Engineer: The target is a tail assembly chaperone protein from unclassified Caudoviricetes: MIINGKEITAKPIDFNATIELNDLGGDIYSFGTKPLAALRAYLAYCEGVSAEEAGQEIEAHIIGGGGLSDLSTAFMKACDDSAFFKAMITKAKTAEKKQAKNA

The starting nanobody, numbered sequentially along its chain, is: QVQLQESGGGLVQSGGSLRLSCAASRNISSFNLMGWYRQAPGNQRELVASIFADGLTSYVDSVKGRFTISRDIAENTVYLQMNSLNPEDTAVYYCKGLLYAGGLFFEYWGKGTQVTVSS

The predicted pose of the binder on its target:
């Protein structure tokens, strides 16, 4: 993806990535309600920069006529491809079926 | 269990428009995100557009300016307005919902609706 004229390689999201994203101010478990914080954290994570620097890059990118679709698409694809998220989804399906049976 | 049901697919001429609907059996504002994916024959299912719980939308480059994702919370429905369709948009379109609850992520898919664009 290209953000503020800089080519950035999207990184995969594993368990350790979720810890680093949280430290960067993005709780990826609540990204639906705080998507800008999650996207800023993901950009910072991909570049290896601070959340504040990533935020400045996002701002410059938008002022220059860019949008957030490429960044959010990269984040979404990383979640879709994540073996960690896939495992968590499988675990939730098992728990949901068990709760329905017990109800 | 959450149920997602797509509708609105069909056959349309190139340059035409379609509006897809995804009716949810639960309050759609409770999802972390909802989105549209598509799968053409012989290809992997791919993201098309998404809408976050706070209303932020996202689109892949191939549909920007032509497709619009929206929602009606009162009707528990997510829409995909597809304009300026071309044959490359031909695919089965799927609705996805992602929910975070009880420390877990729950993923729900509809059964899909066929969109066919003739030249």
């Amino acid at each position: 993806m290209i953000i503020n004229g800089k080519e950035i390689t999207a990184k995969p999201i594993d368990f350790n990535a979720t810890i680093e994203l949280n430290d960067l101010g993005g709780d990826i478990y609540s990204f639906g309600t705080k998507p800008l914080a999650a996207l800023r954290a993901y950009l910072a994570y991909c570049e290896g920069v601070s959340a504040e620097e990533a935020g400045q890059e996002i701002e410059a990118h938008i002022i220059g006529g860019g949008g957030l679709s490429d960044l959010s698409t990269a984040f979404m694809k990383a979640c879709d491809d994540s073996a960690f998220f896939k495992a968590m989804i499988t675990k939730a399906k098992t728990a949901e079926k068990k709760q329905a049976k017990n109800a | 269990q959450v149920q997602l049901q797509e509708s609105g697919g069909g056959l349309v001429q190139s340059g035409g428009s379609l509006r897809l609907s995804c009716a949810a059996s639960r309050n759609i504002s409770s999802f972390n995100l909802m989105g549209w994916y598509r799968q053409a024959p012989g290809n992997q299912r791919e993201l098309v557009a998404s809408i976050f719980a706070d209303g932020l939308t996202s689109y892949v480059d191939s549909v920007k300016g032509r497709f619009t994702i929206s929602r009606d919370i009162a009707e528990n429905t997510v829409y995909l307005q597809m304009n300026s369709l071309n044959p490359e948009d031909t695919a089965v379109y799927y609705c996805k919902g992602l929910l975070y609850a009880g420390g877990l992520f729950f993923e729900y898919w509809g059964k899909g609706t066929q969109v066919t664009v003739s030249s």

Analyst: Every structure and binding outcome here is a computed prediction, and none comes from measurement.

Engineer: Can you tell me whether Y100W in the binder damages its interface with the target?

Analyst: No, binding likely holds. The substitution enlarges an aromatic side chain in CDR3 and removes its hydroxyl. Neither version has a reliable placement on the target, so contacts cannot explain the result. The starting design remains the incumbent, the best so far and the basis for the next variant.

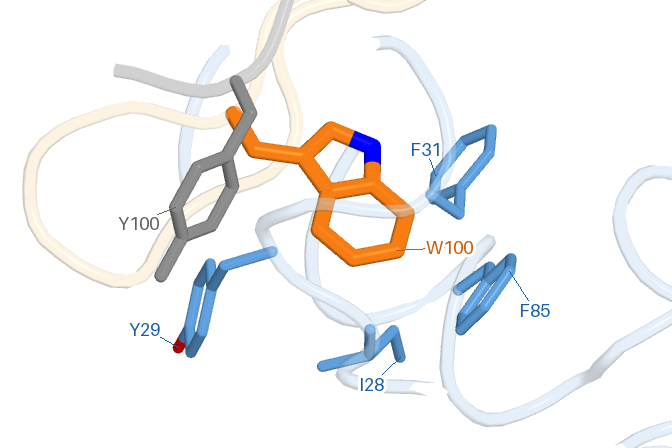
Y100W is shown with target Ile28, Tyr29, Phe31 and Phe85, with the old side chain gray, the new one orange and target residues blue. These views use one predicted model apiece and draw its polar contacts as dashes; some don't hold up in repeat predictions, and the text doesn't count them.

Engineer: Would Y59S make the binder better?

Analyst: Probably not; it looks unchanged. This CDR2 position loses its aromatic ring and keeps a hydroxyl on a much shorter side chain. The binding mode is uncertain both before and after, so I cannot assign either residue a partner. Tyr59 stays.

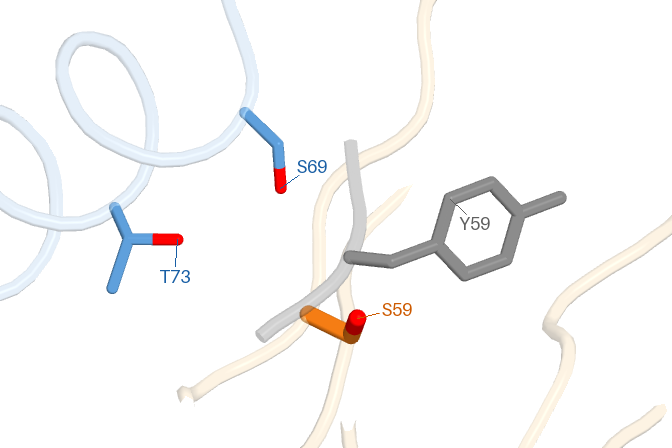
Y59S is shown with target Ser69 and Thr73.

Engineer: Predict the consequence of A53P, S58Y and Y100F together for target engagement.

Analyst: Probably weaker engagement. In CDR2, proline restricts the backbone at 53 and tyrosine adds bulk at 58, while position 100 in CDR3 loses its hydroxyl. With simultaneous changes and no dependable pose for either design, the loss cannot be traced to one substitution. None is kept.

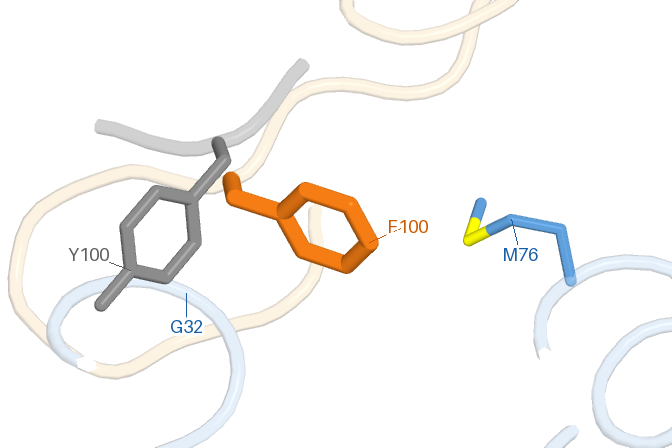
Y100F is shown with target Gly32 and Met76, with the old binder laid onto the new pose.

Engineer: Does Y108F cost us anything in binding to the target?

Analyst: No cost; binding is predicted to hold. Phe108, in CDR3, lacks the tyrosine hydroxyl and rests against target Ala92, a reasonable nonpolar pairing. The incumbent offers no trustworthy pose for comparison, and the contact brings no overall advantage, so Tyr108 stays.

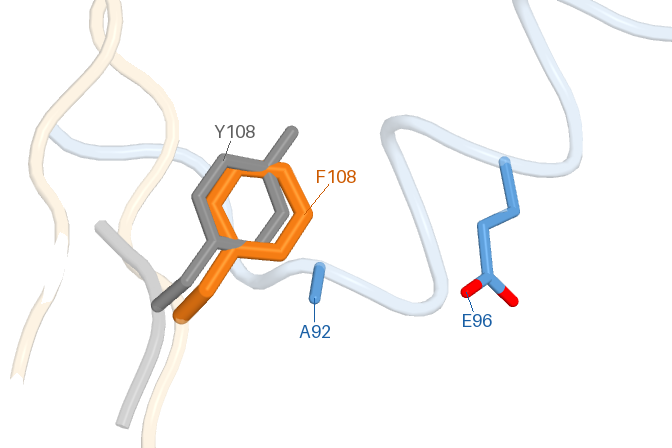
Y108F is shown with target Ala92 and Glu96.

Engineer: Evaluate the effect of F52M on the binder's affinity for the target.

Analyst: There is no discernible effect on predicted affinity. Methionine keeps this CDR2 position hydrophobic but replaces a rigid ring with a flexible chain. Neither design settles convincingly on the target, which leaves no contacts to interpret. The starting design is still the incumbent.

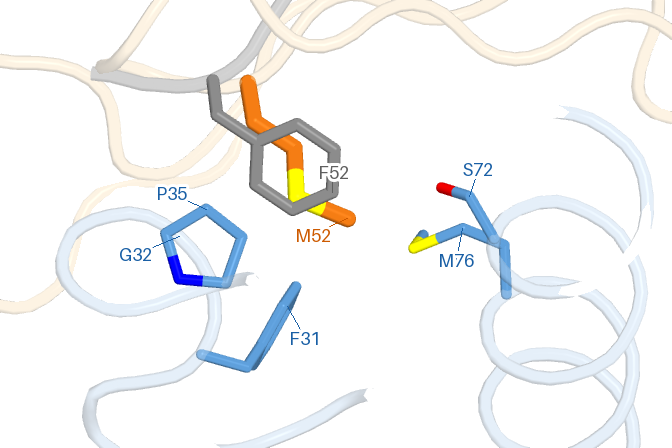
F52M is shown with target Phe31, Gly32, Pro35, Ser72 and Met76.

Engineer: Can you tell me whether N32Q damages the interface?

Analyst: No, it likely benefits binding. The binder goes from an uncertain placement to a defined one, with Gln32 in CDR1 lying against Ser30 and Gly32 of a target loop and hydrogen bonding to that glycine's backbone. Glutamine carries the same amide as asparagine on a chain one carbon longer, and the extra reach may be what allows the bond. This variant becomes the incumbent.

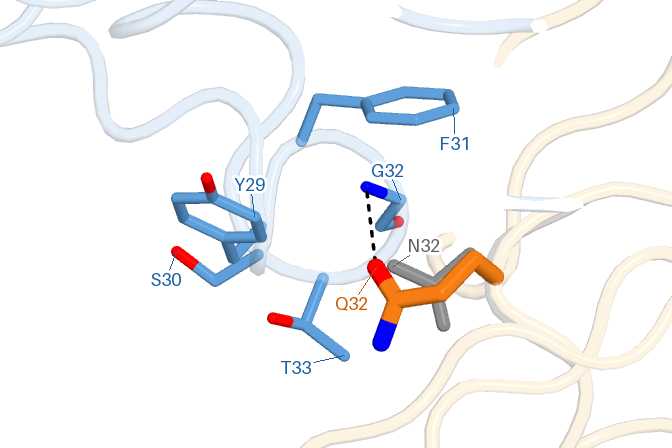
N32Q is shown with the target loop from Tyr29 to Thr33.

Engineer: Would F52W make the binder better?

Analyst: Probably, yes. The binder's Phe52 already touches target Phe31, Gly32, Pro35 and Met76. Tryptophan keeps those partners and also reaches Leu39, Ser72 and Phe75 on the target's helices. Its larger ring system appears to fill a mostly hydrophobic pocket between loop and helices more completely. That would fit the lack of gain from the slimmer methionine, although that variant lacks Gln32. Trp52 is carried forward.

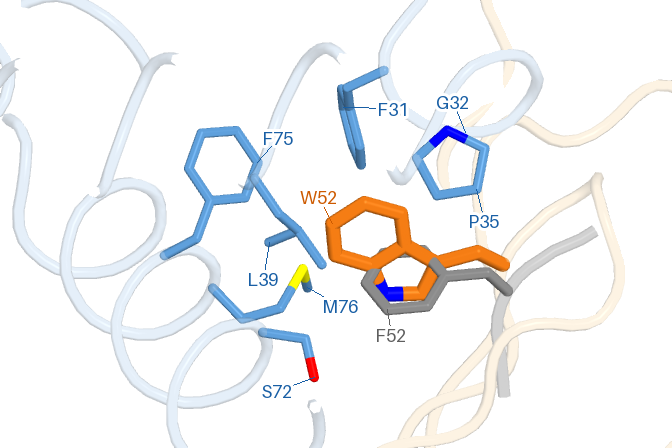
F52W is shown with target Phe31, Gly32, Pro35, Leu39, Ser72, Phe75 and Met76.

Engineer: Predict the consequence of W52Y, D54H and S58D for target engagement.

Analyst: Probably much weaker engagement, and the pose is no longer reliable. All these positions are in CDR2. In the incumbent, Trp52 occupies the pocket, Asp54 makes a backbone-to-backbone hydrogen bond with target Gly32 and touches target Thr33 and Pro35, and Ser58 grazes target Ser69, Ser72 and Thr73. A smaller ring in the pocket, a new ring at 54 or a charge against the helix could each hurt, but their effects cannot be separated. The incumbent stands.

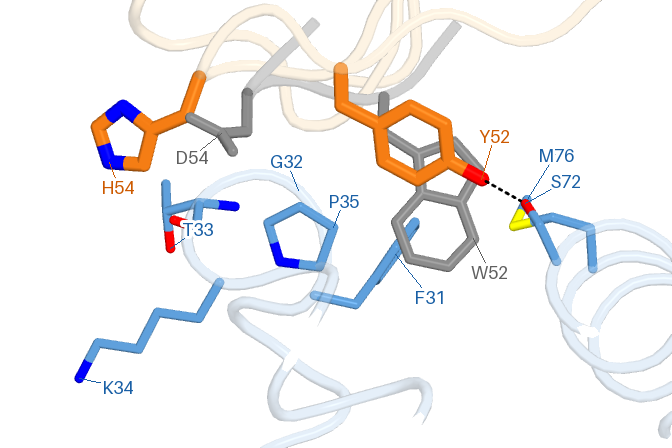
W52Y and D54H are shown with target Phe31 through Pro35, Ser72 and Met76.

Engineer: Do S58G, Y59H and L98I together cost us anything in binding?

Analyst: Yes, predicted binding weakens. In CDR2, Gly58 skims the same helix as serine, and His59 keeps the hydrogen bonding to target Ser69 and Thr73, which uses the binder's backbone. In CDR3, Leu98 rests on target Phe31, whereas Ile98 only brushes target Ile89.

Elsewhere, binder Trp52 gains a hydrogen bond to target Ser72, and binder Val60 and Phe105 meet target Thr73 and Met88, respectively. Lost packing at 98 or a looser backbone at 58 might outweigh these additions, though neither is isolated. The variant is dropped.

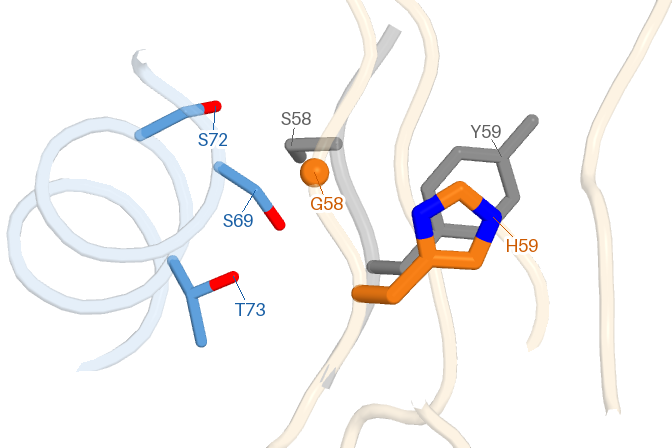
S58G and Y59H are shown with target Ser69, Ser72 and Thr73.

Engineer: Evaluate the effect of L104F on affinity.

Analyst: Modelled affinity stays about the same. Leu104 in CDR3 has no consistent partner on the target, while phenylalanine reaches target Ala92, and its binder neighbor Phe105 picks up target Met88. These contacts may be too peripheral to matter much. The incumbent keeps Leu104.

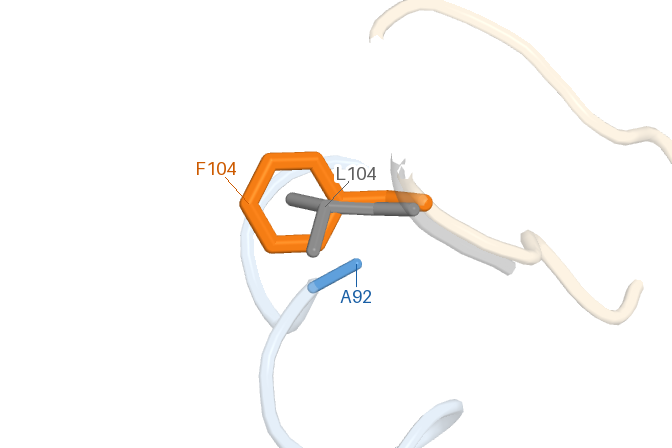
L104F is shown with target Ala92.

Engineer: Can you tell me whether S58Q damages the interface?

Analyst: Yes, binding likely suffers badly. The binder's Ser58 makes only glancing contact with target Ser69, Ser72 and Thr73, yet with glutamine the whole placement becomes uncertain. My inference is that serine sits in a narrow gap against the helix, with little room for a longer side chain. Ser58 stays.

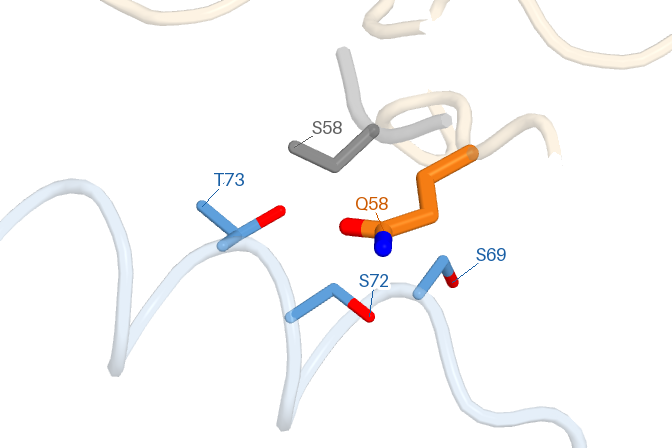
S58Q is shown with target Ser69, Ser72 and Thr73.

Engineer: Would S58L make the binder better?

Analyst: Probably not; it looks far worse. Serine's light touch on the helix again gives way to an unreliable pose. Since polar glutamine and nonpolar leucine both fare so poorly, size is a likelier cause than polarity. A residue with little contact does not necessarily have space to grow. The incumbent is unchanged.

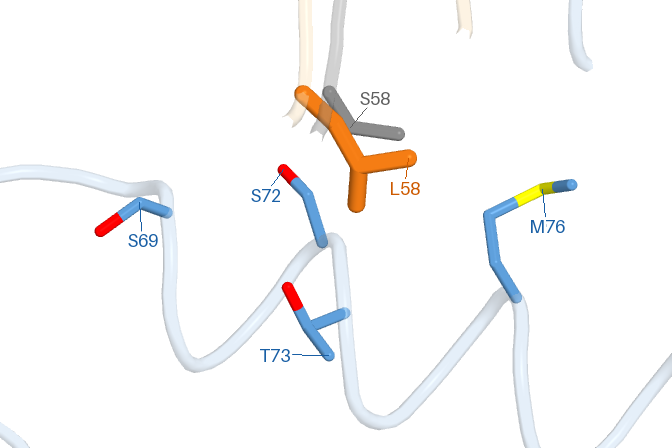
S58L is shown with target Ser69, Ser72, Thr73 and Met76.

Engineer: Predict the consequence of L33S, A53V and E107Y for target engagement.

Analyst: Probably far weaker engagement, with no well-defined binding mode. In the incumbent, Leu33 in CDR1 lies against target Phe31 and Met76. Ala53 in CDR2 nestles against target Gly32 and Thr33, bonding backbone to backbone with the glycine, and Glu107 in CDR3 touches target Ile89. Serine may be too polar for its hydrophobic neighbors, branched valine may crowd the loop, or tyrosine may fit poorly at 107. The cause remains unresolved, and none is kept.

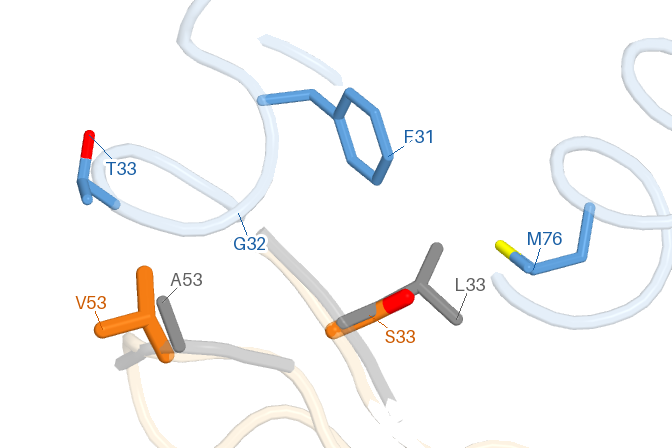
L33S and A53V are shown with target Phe31, Gly32, Thr33 and Met76, with the variant laid onto the earlier design's pose.

Engineer: Does L33A cost us anything in binding?

Analyst: No, it brings a large predicted gain. Ala33 touches target Phe31 and Met76 just as leucine does, so the partners alone do not explain it. Perhaps a methyl group keeps the patch nonpolar while relieving crowding. Serine is also small, but it is polar and comes with other substitutions in its variant, so that loss does not contradict this reading. Ala33 joins Gln32 and Trp52 in the incumbent.

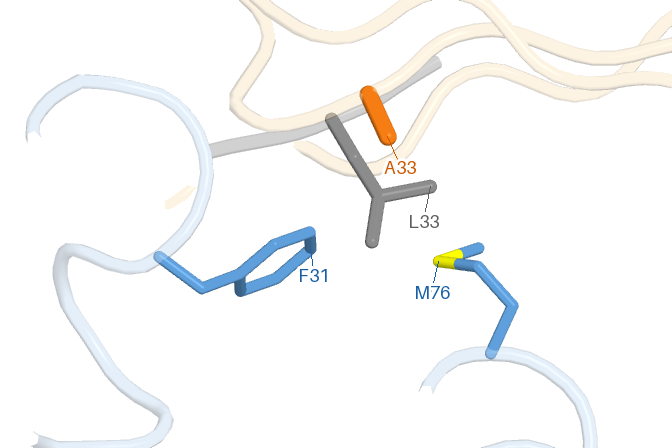
L33A is shown with target Phe31 and Met76.

Engineer: Evaluate the combined effect of D54S, Y100N and G103T on affinity.

Analyst: Predicted affinity increases. Like aspartate, Ser54 in CDR2 touches target Pro35 and pairs its backbone with that of target Gly32, but its hydroxyl adds a hydrogen bond to the glycine's backbone. In CDR3, Asn100 keeps the contact with target Tyr29 and adds a hydrogen bond to that residue's backbone. Where Gly103 has no stable contact, Thr103 bonds through its own backbone to target Tyr29. Binder Leu104 also gains contact with target Lys91.

Short polar residues seem well suited to the available backbone groups of this target loop, though the gain belongs to the set as a whole. All three are carried forward.

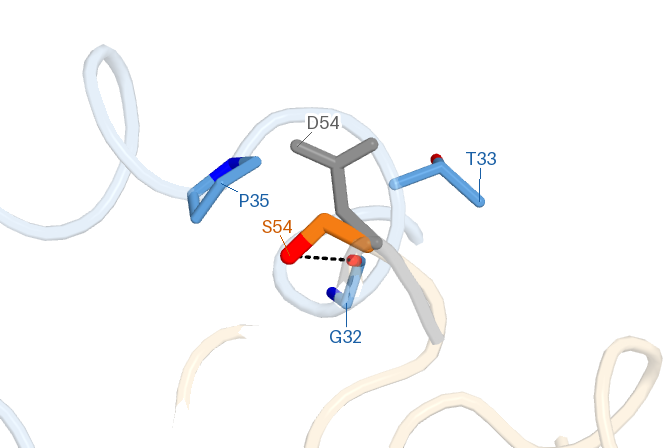
D54S is shown with target Gly32, Thr33 and Pro35.

Engineer: Can you tell me whether the reversal T103G damages the interface?

Analyst: Yes, binding likely suffers. Gly103 loses the hydrogen bond and only grazes target Tyr29. Binder Leu104 also leaves target Lys91, although binder Phe105 gains target Phe31. This reversal isolates Thr103 as a contributor when Ser54 and Asn100 are present. Because the bond comes from its backbone, threonine may help by holding CDR3 in a shape that flexible glycine maintains less well. Thr103 stays.

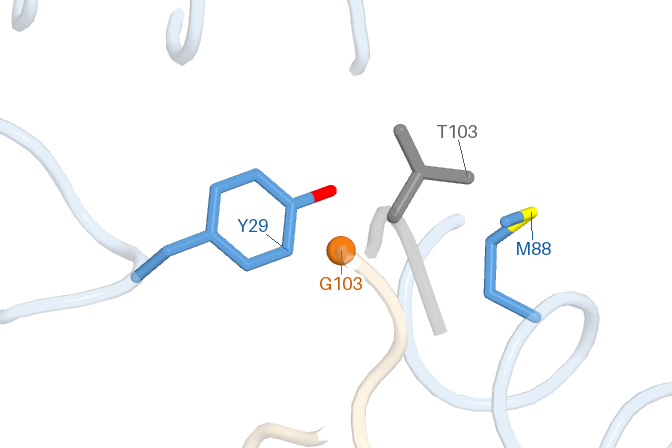
T103G is shown with target Tyr29 and Met88.

Engineer: Would F106R make the binder better?

Analyst: Probably not; it looks worse. Phe106 in CDR3 lies against Ala92 and Glu96 on a target helix. Arginine instead hydrogen bonds to the alanine's backbone and forms a salt bridge with the glutamate.

Other contacts shift too. Binder Leu104 trades target Lys91 for Met88, binder Phe105 trades target Ile28 for Phe31, binder Tyr108 loses its packing against target Glu96, and binder Gln32 gains target Tyr29. The salt bridge may not repay the cost of shedding water, losing the ring and rearranging the loop. Phe106 stays.

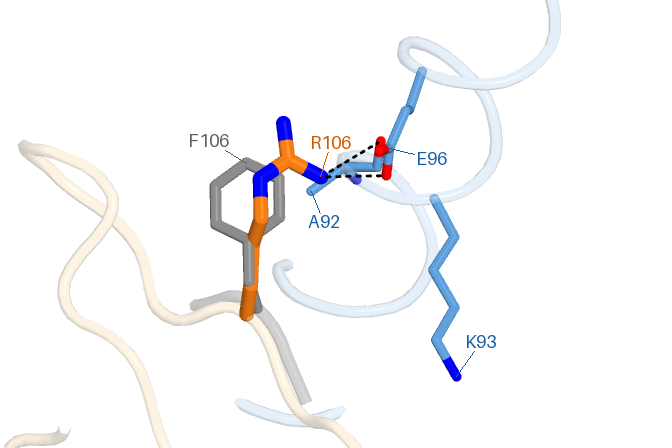
F106R is shown with target Ala92, Lys93 and Glu96.

Engineer: Which design is best overall?

Analyst: The incumbent carrying N32Q, L33A, F52W, D54S, Y100N and G103T. It is predicted to bind far better than the start, with a confidently modelled interface. Its sequence is: QVQLQESGGGLVQSGGSLRLSCAASRNISSFQAMGWYRQAPGNQRELVASIWASGLTSYVDSVKGRFTISRDIAENTVYLQMNSLNPEDTAVYYCKGLLNAGTLFFEYWGKGTQVTVSS

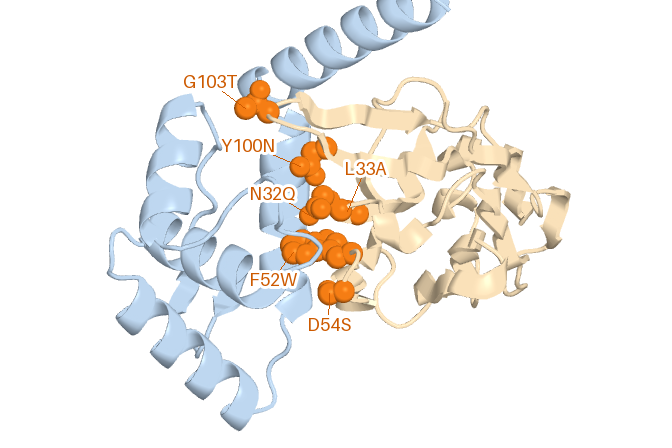
The whole final complex is shown with the target pale blue, the binder pale orange and the side chains that differ from the start as orange spheres.

Engineer: What does this target want from a binder?

Analyst: The predictions favor hydrogen bonding along the target loop from Tyr29 to Gly32. Binder Gln32, Ser54 and Asn100 offer neutral polar side chains to its backbone, though the last two are assessed only within a group. Binder Ala53, Ser54 and Thr103 bond through their own backbones, with threonine preferred to glycine at 103.

Beside that loop, they favor a large aromatic at binder position 52, where tryptophan spans the pocket lined by target Phe31, Pro35, Leu39, Phe75 and Met76, and a small nonpolar alanine at binder position 33. Binder Leu98 and Phe105 add hydrophobic packing, and Phe106 is preferred to arginine against the target helix. Binder Lys64 and Lys96 form modelled salt bridges with target Asp70 and Asp80, respectively, but no variant tests their worth.

The predictions argue against enlarging binder Ser58, and suggest caution at Ala53, whose replacements appear only in combinations that fare worse. They also warn against judging a substitution by its added contacts: a new salt bridge can accompany weaker predicted binding, while a smaller side chain with the same partners can bring a large gain.